The target is an HTH tetR-type domain-containing protein from Actinomycetes.

Target sequence: MATKDSPEQNPRPVRTGGRVRSEDARRAVLDAAAELLEAAGYGALTIEGVARHANVAKSTVYRWWKSKGALVMDAYTHTVVTRVPEPDTGTVAGDLTSFISDLYRISAYPLRGRALRGLMAEAQLDPAFAEHFRQWVQSRRTVVTRMLIAAIDRDELPADLDLEHATDLVFGPFWYRLLVGHAPLDPDQASSHVAQLLNGLRGS

Starting minibinder: MSELSREEKKRRNIRRQLGKNAFREIQFEYSIQSMDESDEDFEERLQELKDAIEEGDYDTAEELAEELYDILYG

Folding the sequences together gives this model.
Amino acid sequence: MATKDSPEQNPRPVRTGGRVRSEDARRAVLDAAAELLEAAGYGALTIEGVARHANVAKSTVYRWWKSKGALVMDAYTHTVVTRVPEPDTGTVAGDLTSFISDLYRISAYPLRGRALRGLMAEAQLDPAFAEHFRQWVQSRRTVVTRMLIAAIDRDELPADLDLEHATDLVFGPFWYRLLVGHAPLDPDQASSHVAQLLNGLRGS
Amino acid sequence: MSELSREEKKRRNIRRQLGKNAFREIQFEYSIQSMDESDEDFEERLQELKDAIEEGDYDTAEELAEELYDILYG
């Protein structure tokens, strides 16, 4: 019996820096990494273990990702992005409320919240991982800044708004509550958070 | 200062942030992809993109971002 690779069943490129790649094998590696991250945390995770779990050669994993840190951050992104579409409600209040509500909801799941706290802890201890983590955080901020740019374009927010500070205000309560645990990540509080934030950003 | 209009300030703010977004997305994608580690030309252009944004040279920044996106995604 001959086994023959099928033609690509999903020709749309996913995320390969301008190259089309096998989505099934790459997805299997990302899923394996996410599962092992949730089960054992960053420190115990190895490329060898991920490759074994995904039934992919270790050398193949290194061809696709520069390091363990790169793989883990891509796997975490893959899990989050596939579950939360970017909002397009037509207003900044609606968009931010939807985004923050979804962010709180997903991060309140015990294993995902624990995994993200663990990644932050590793970033404090391992300088090489810290660089991947900071770059990942900076790339994730672009979701919010796109919403704020659109709001400025619609004249909903001041033309000279400091987008870095505004984005900090969007994410600040999330990180503070996630890392310290002093209050819940409650999706039902998103609209109140956004209302207070927007009142401050509009200059009152 | 020849008194940038409200609309000019708005456009400059938007262009600045769009440049920063592009830089951040490109930097992260480059940091995780297993490409030739010796692609020093890519890294030099990425630094030039950052510098152009900081200097307010948004024409250069936008051009560099398009080139770097094409390398990563084309």

Every structure and binding outcome here is computed, and none has been measured.

## Design 1: R24S, F28E, E37W

On the binder's first helix, R24 hydrogen-bonds to target Q138 and forms a salt bridge with E164, while F28 nestles against target M73, Q135, W136 and S139. Loop residue E37 has no lasting contact.

With R24S, F28E and E37W, predicted binding is far weaker than for the starting working design. No reliable complex emerges. Putting a charge in the ring's partly nonpolar site is a plausible cause.

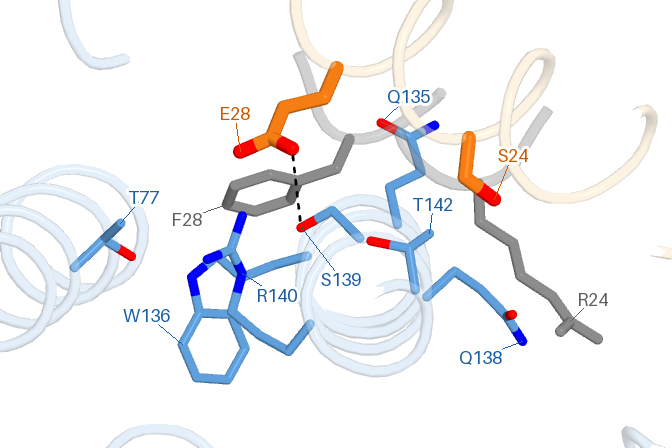
F28E and R24S near target Q135, W136 and Q138, with old side chains gray, new ones orange and target residues blue. The close-ups each come from a single predicted structure, whose polar contacts are dashed; the text goes by what most predictions agree on, which may be fewer bonds.

## Design 2: E25L, F28L, S34G

Binder E25 hydrogen-bonds to target T142 and pairs with R146. F28 lies against target W136, and loop residue S34 bonds to the backbone of target Y62, R63 and W64.

After E25L, F28L and S34G, the binder is expected to lose much affinity. Its placement is uncertain, and the lost charge, smaller side chain and floppier loop could each contribute.

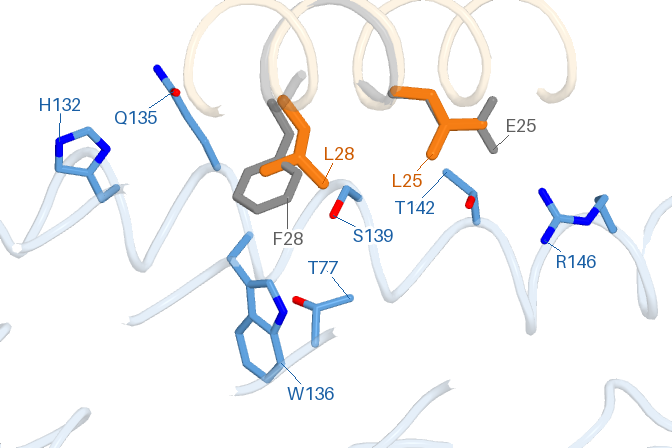
F28L and E25L overlaid on the earlier pose, near target W136, T142 and R146.

## Design 3: R11Q, Y30E

Binder R11 forms a salt bridge with target D153, and Y30 uses its backbone to hydrogen-bond to target K66.

Predicted affinity falls sharply with R11Q and Y30E, leaving no dependable pose. Glutamine cannot keep the salt bridge, though the replacements are not tested separately.

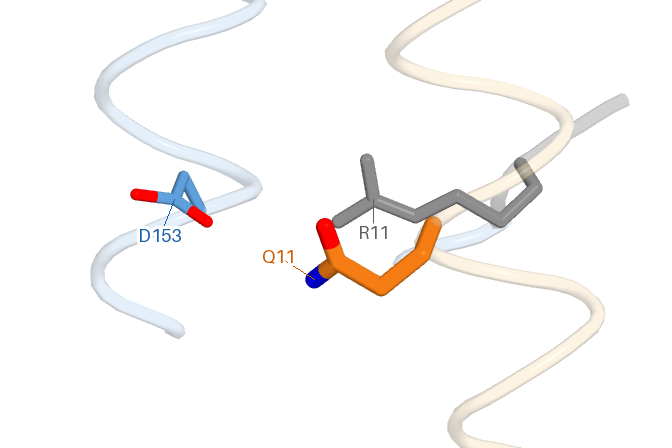
R11Q beside target D153.

## Design 4: F28S, Q33K

Binder F28 covers the patch around target M73 and W136, while loop residue Q33 only grazes target W64 and K66.

Carrying F28S and Q33K, the binder is impaired in predicted binding and has no settled position. Serine probably leaves most of the ring's space empty.

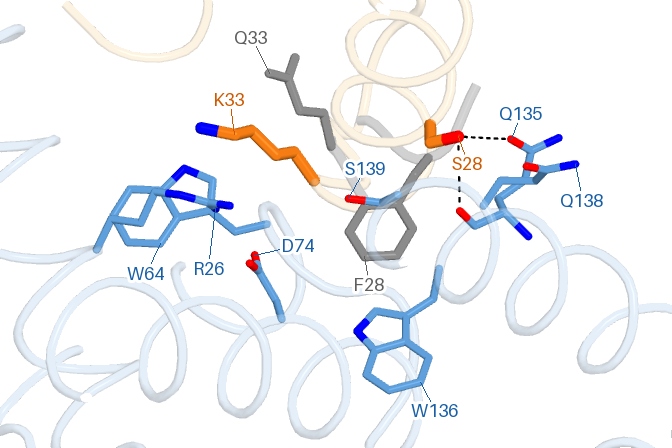
F28S and Q33K near target W64, Q135 and W136.

## Design 5: K20L, R24K, S31E

Along the binder's first helix, K20 brushes target E164, R24 engages target Q138 and E164, and S31 hydrogen-bonds to target Q135.

In the K20L, R24K, S31E variant, modelled recognition of the target is poorer. The pose is unresolved, but keeping a positive charge at 24 is evidently not enough to preserve it here.

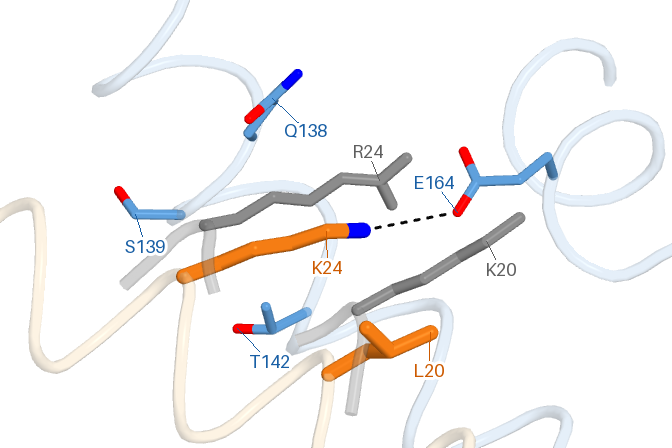
R24K and K20L near target Q138 and E164.

## Design 6: I14F, I32E

Binder I14 rests against target I149, I152 and D153, and I32 against target A70 and D74.

Applying I14F and I32E yields a looser predicted binder with no trustworthy pose. Glutamate may repel target D74, and phenylalanine may crowd the other site.

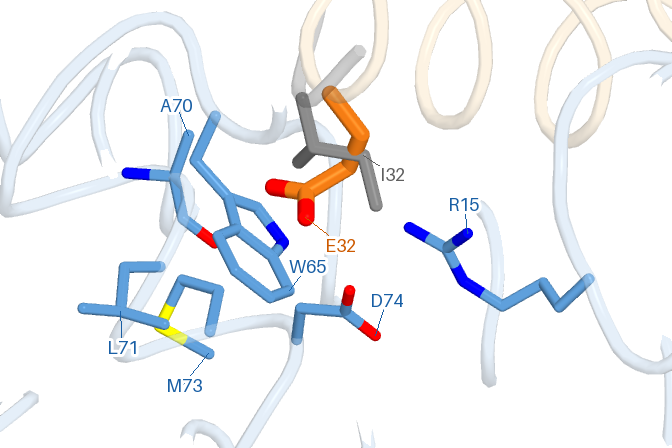
I32E overlaid on the earlier pose, near target A70 and D74.

## Design 7: F28N, E29L

Binder F28 contacts four target residues, including W136, whereas neighbouring E29 has no steady partner.

With F28N and E29L, the binder is predicted to bind far more weakly and cannot be placed reliably. Small, polar asparagine is the likelier culprit, since it replaces the residue making contact.

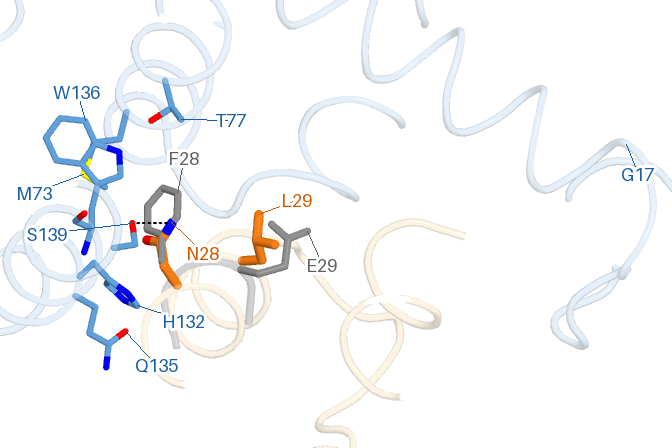
F28N and E29L near target M73, Q135 and W136.

## Design 8: I32M, Q33F

Binder I32 ends the first helix against target A70 and D74, and Q33 skims target W64 and K66.

After I32M and Q33F, the model shows a large loss of affinity and no clear pose. Both new residues are hydrophobic, so shape may matter more here than greasiness.

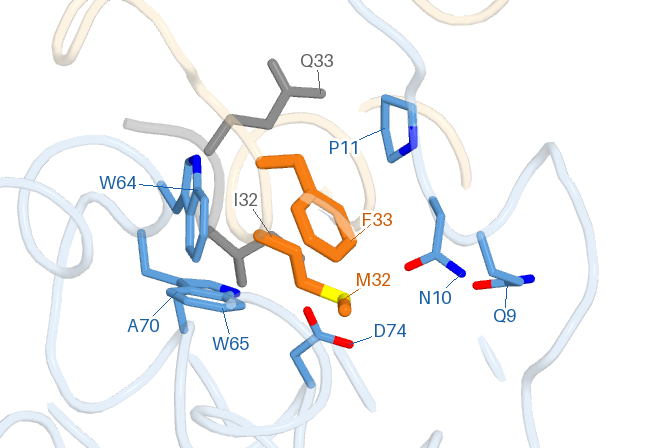
I32M and Q33F near target W64, A70 and D74.

## Design 9: N21Q, S34M, Y73V

Binder N21 touches target T142 and hydrogen-bonds to T145. S34 holds the target backbone at Y62 to W64, and Y73, in the binder's third helix, has no stable contact.

Predicted affinity is greatly diminished by N21Q, S34M and Y73V. No convincing complex forms, perhaps because longer side chains at 21 and 34 overfill close-fitting sites.

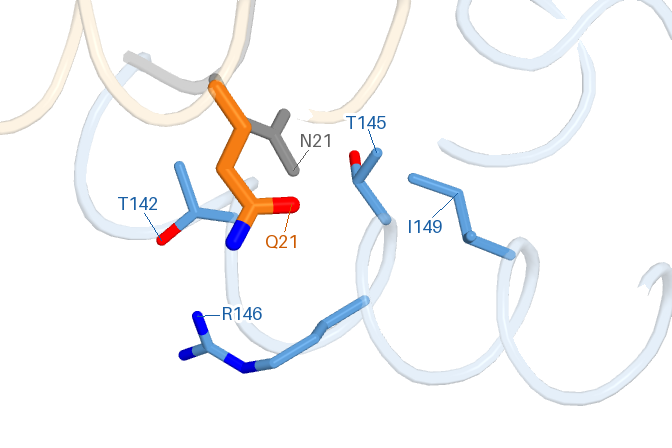
N21Q near target T142 and T145.

## Design 10: K9L, Q17A

On the binder's first helix, K9 has no regular partner, and Q17 lies against target I149 and L163.

Carrying K9L and Q17A, the binder is improved in predicted binding and becomes the working design. L9 just reaches target A159, and A17 keeps only I149. Binder N21 now leans on target T145 without its hydrogen bond. These contacts do not explain the gain, although leucine and alanine both suit helices.

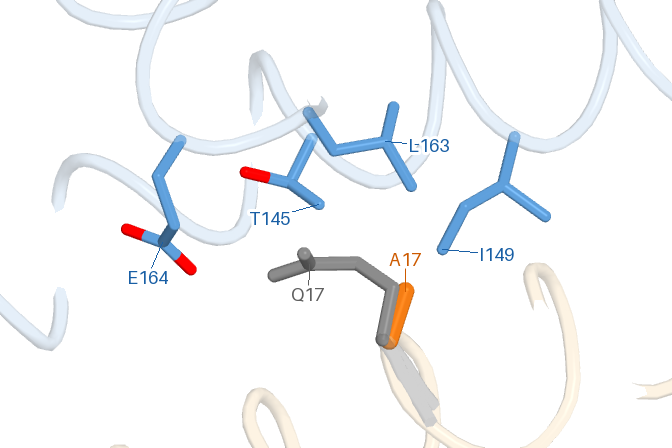
Q17A near target I149 and L163.

## Design 11: N21E, Y30K, I32A

Binder N21 sits against target T142 and T145. Y30 and I32 both bond to target K66 through their backbones, and I32 also touches A70 and D74.

In the N21E, Y30K, I32A variant, predicted recognition is much poorer, with no secure pose. Alanine gives up nonpolar bulk, and the two new charges may add to the cost.

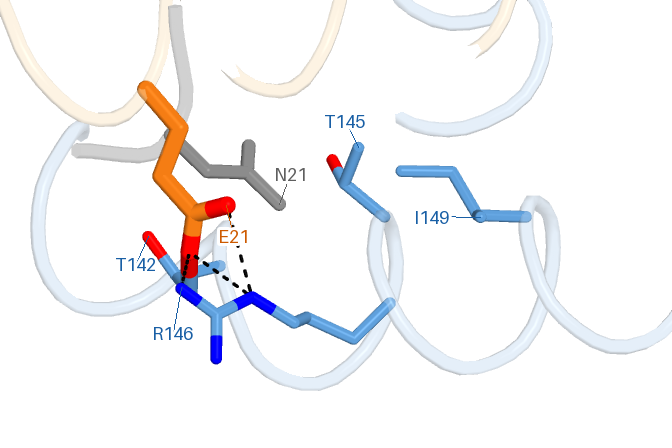
N21E near target T142, T145 and R146.

## Design 12: R24G, I32L

Binder R24 engages target Q138 and E164 but also lies near the positive R141. I32 meets target K66, A70 and D74.

Together, R24G and I32L yield a far looser binder in the model, with an uncertain position. Glycine strips away a side chain and may weaken the helix, while leucine branches differently from isoleucine.

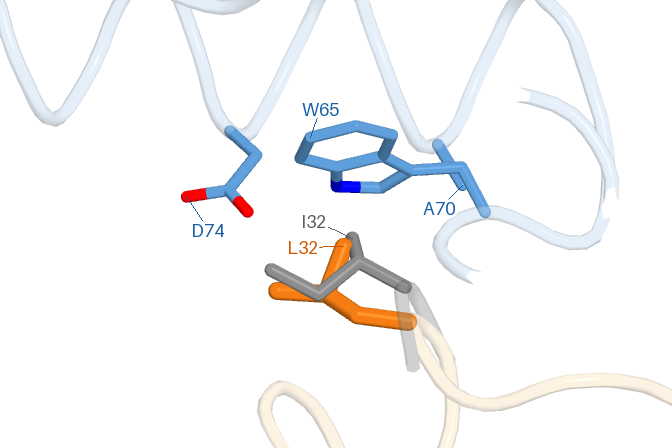
I32L near target A70 and D74.

## Design 13: R24Y, S34A

Binder R24 still lies between target Q138, E164 and R141. S34 hydrogen-bonds to the backbone of target Y62 and pairs backbones with W64.

With R24Y and S34A, the binder is predicted to bind more strongly, and this is the new working design. Y24 rests on target Q138, while A34 keeps the backbone bond and settles against W64. Tyrosine may help by offering a broad surface without repelling target R141, and alanine by adding nonpolar contact. Neither can be credited alone.

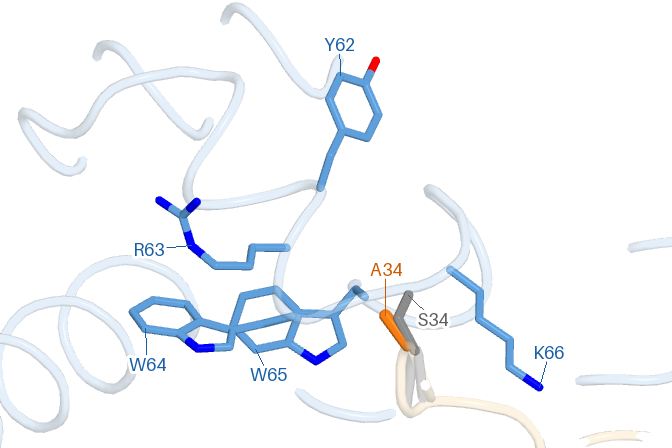
S34A near target Y62, R63 and W64.

## Design 14: A17Q, E66K, Y69W

Binder A17 touches only target I149. E66 and Y69, in the binder's third helix, make no persistent contact.

After A17Q, E66K and Y69W, the binder shows a predicted gain in affinity, and all three are carried forward. The restored Q17 reaches target T145, I149 and L163 and hydrogen-bonds to E164. Binder N21 recovers its bond to target T145, and Y24 gains one to target E164. This network is the likeliest reason, as binder K66 and W69 still lack steady partners.

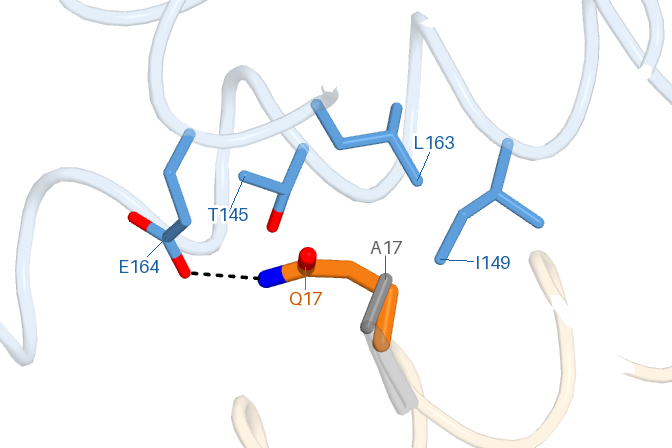
A17Q near target T145, I149, L163 and E164.

## Design 15: R12H, E25I, D51E

Binder E25 bonds to target T142 and R146. R12 in the first helix and D51 in the second have no consistent target contact.

Predicted affinity drops steeply with R12H, E25I and D51E, and the pose becomes unreliable. Losing the polar bonds at 25 is the most direct explanation.

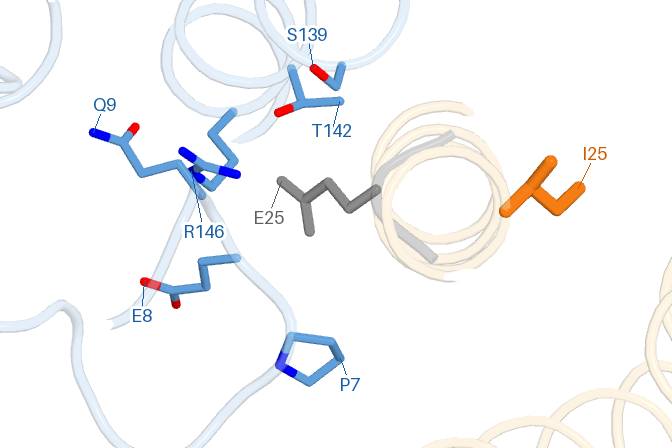
E25I overlaid on the earlier pose, near target T142 and R146.

## Design 16: L18Q, E25I

Binder L18 lies against target I149, while E25 supplies the hydrogen bond to target T142 and the salt bridge to R146.

Carrying L18Q and E25I, the binder is expected to bind less well. Q18 only grazes target E8 and I149, and I25 touches T142 with neither bond. Binder F28 also loses target M73, and Y30 its bond to target K66. The swaps probably mismatch both sites, putting a polar residue on a nonpolar one and the reverse.

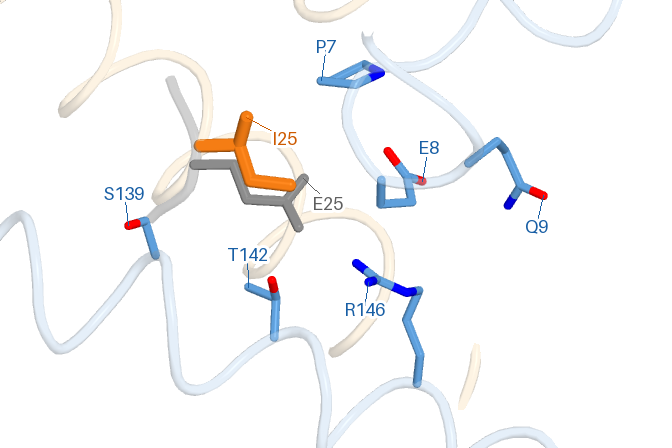
E25I near target T142 and R146.

## Design 17: Q27R, A34S, W69R

Binder Q27 touches target Q135. A34 sits against target R63 and W64, pairing backbones with the latter, and W69 has no steady contact.

In the Q27R, A34S, W69R variant, predicted recognition is about the same, so the working design stays. R27 adds a hydrogen bond to target Q138, but S34 only skims target R63 to K66, and binder I32 loses its backbone bond to target K66. Gain and loss may cancel.

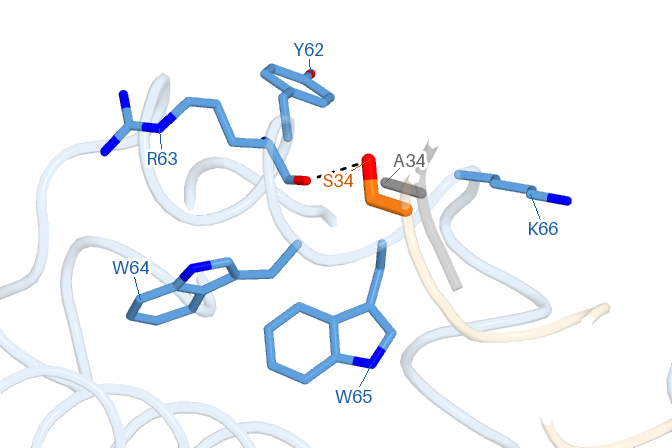
A34S near target R63, W64 and K66.

## Design 18: Y24M, Y30H

Binder Y24 lies across target Q138 and T142 and hydrogen-bonds to E164. Y30 bonds to target K66 through its backbone.

Applying Y24M and Y30H yields a looser predicted binder. H30 keeps the backbone bond, and binder D39 gains a salt bridge to target K66. M24 still touches target Q138 and T142 but loses the E164 bond, which may account for the decline.

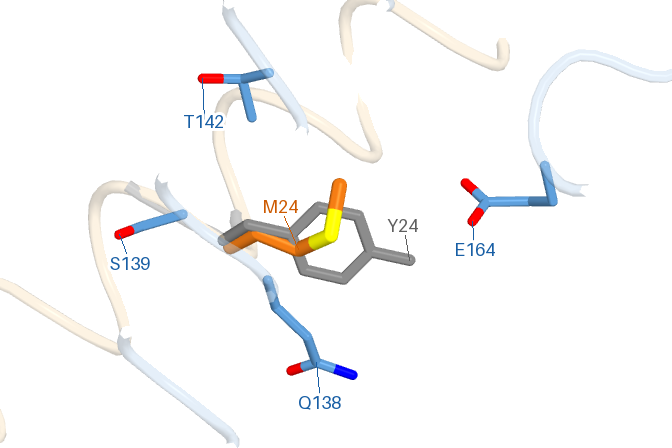
Y24M near target Q138, T142 and E164.

## What the target wants

The best binder is design 14, predicted to bind far better than the start, with a confidently modelled interface. It carries K9L, R24Y, S34A, E66K and Y69W.

Final sequence: MSELSREELKRRNIRRQLGKNAFYEIQFEYSIQAMDESDEDFEERLQELKDAIEEGDYDTAEELAKELWDILYG

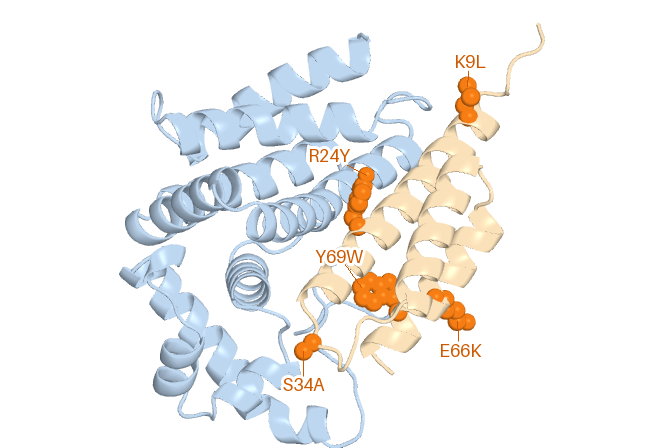
The final complex, with the target pale blue, the binder pale orange and side chains that differ from the start as orange spheres.

The predictions favor a long first helix that matches nonpolar and polar patches in turn. Binder I14 and L18 cover target I149, with K10 pairing with target D155 nearby. In the middle, they favor neutral hydrogen-bonding side chains: Q17 and Y24 for target E164, and N21 for target T145. Position 25 suits a glutamate that reaches target T142 and R146.

Farther along, the models prefer phenylalanine at 28 against target M73 and W136, isoleucine at 32 against target A70 and D74, and a small residue such as alanine at 34, where the binder's backbone meets target W64.

Replacements to avoid are nonpolar residues at 25, smaller or polar ones at 28, and even close relatives of isoleucine at 32. Every design that alters one of these three positions fares worse in prediction, though always alongside other changes.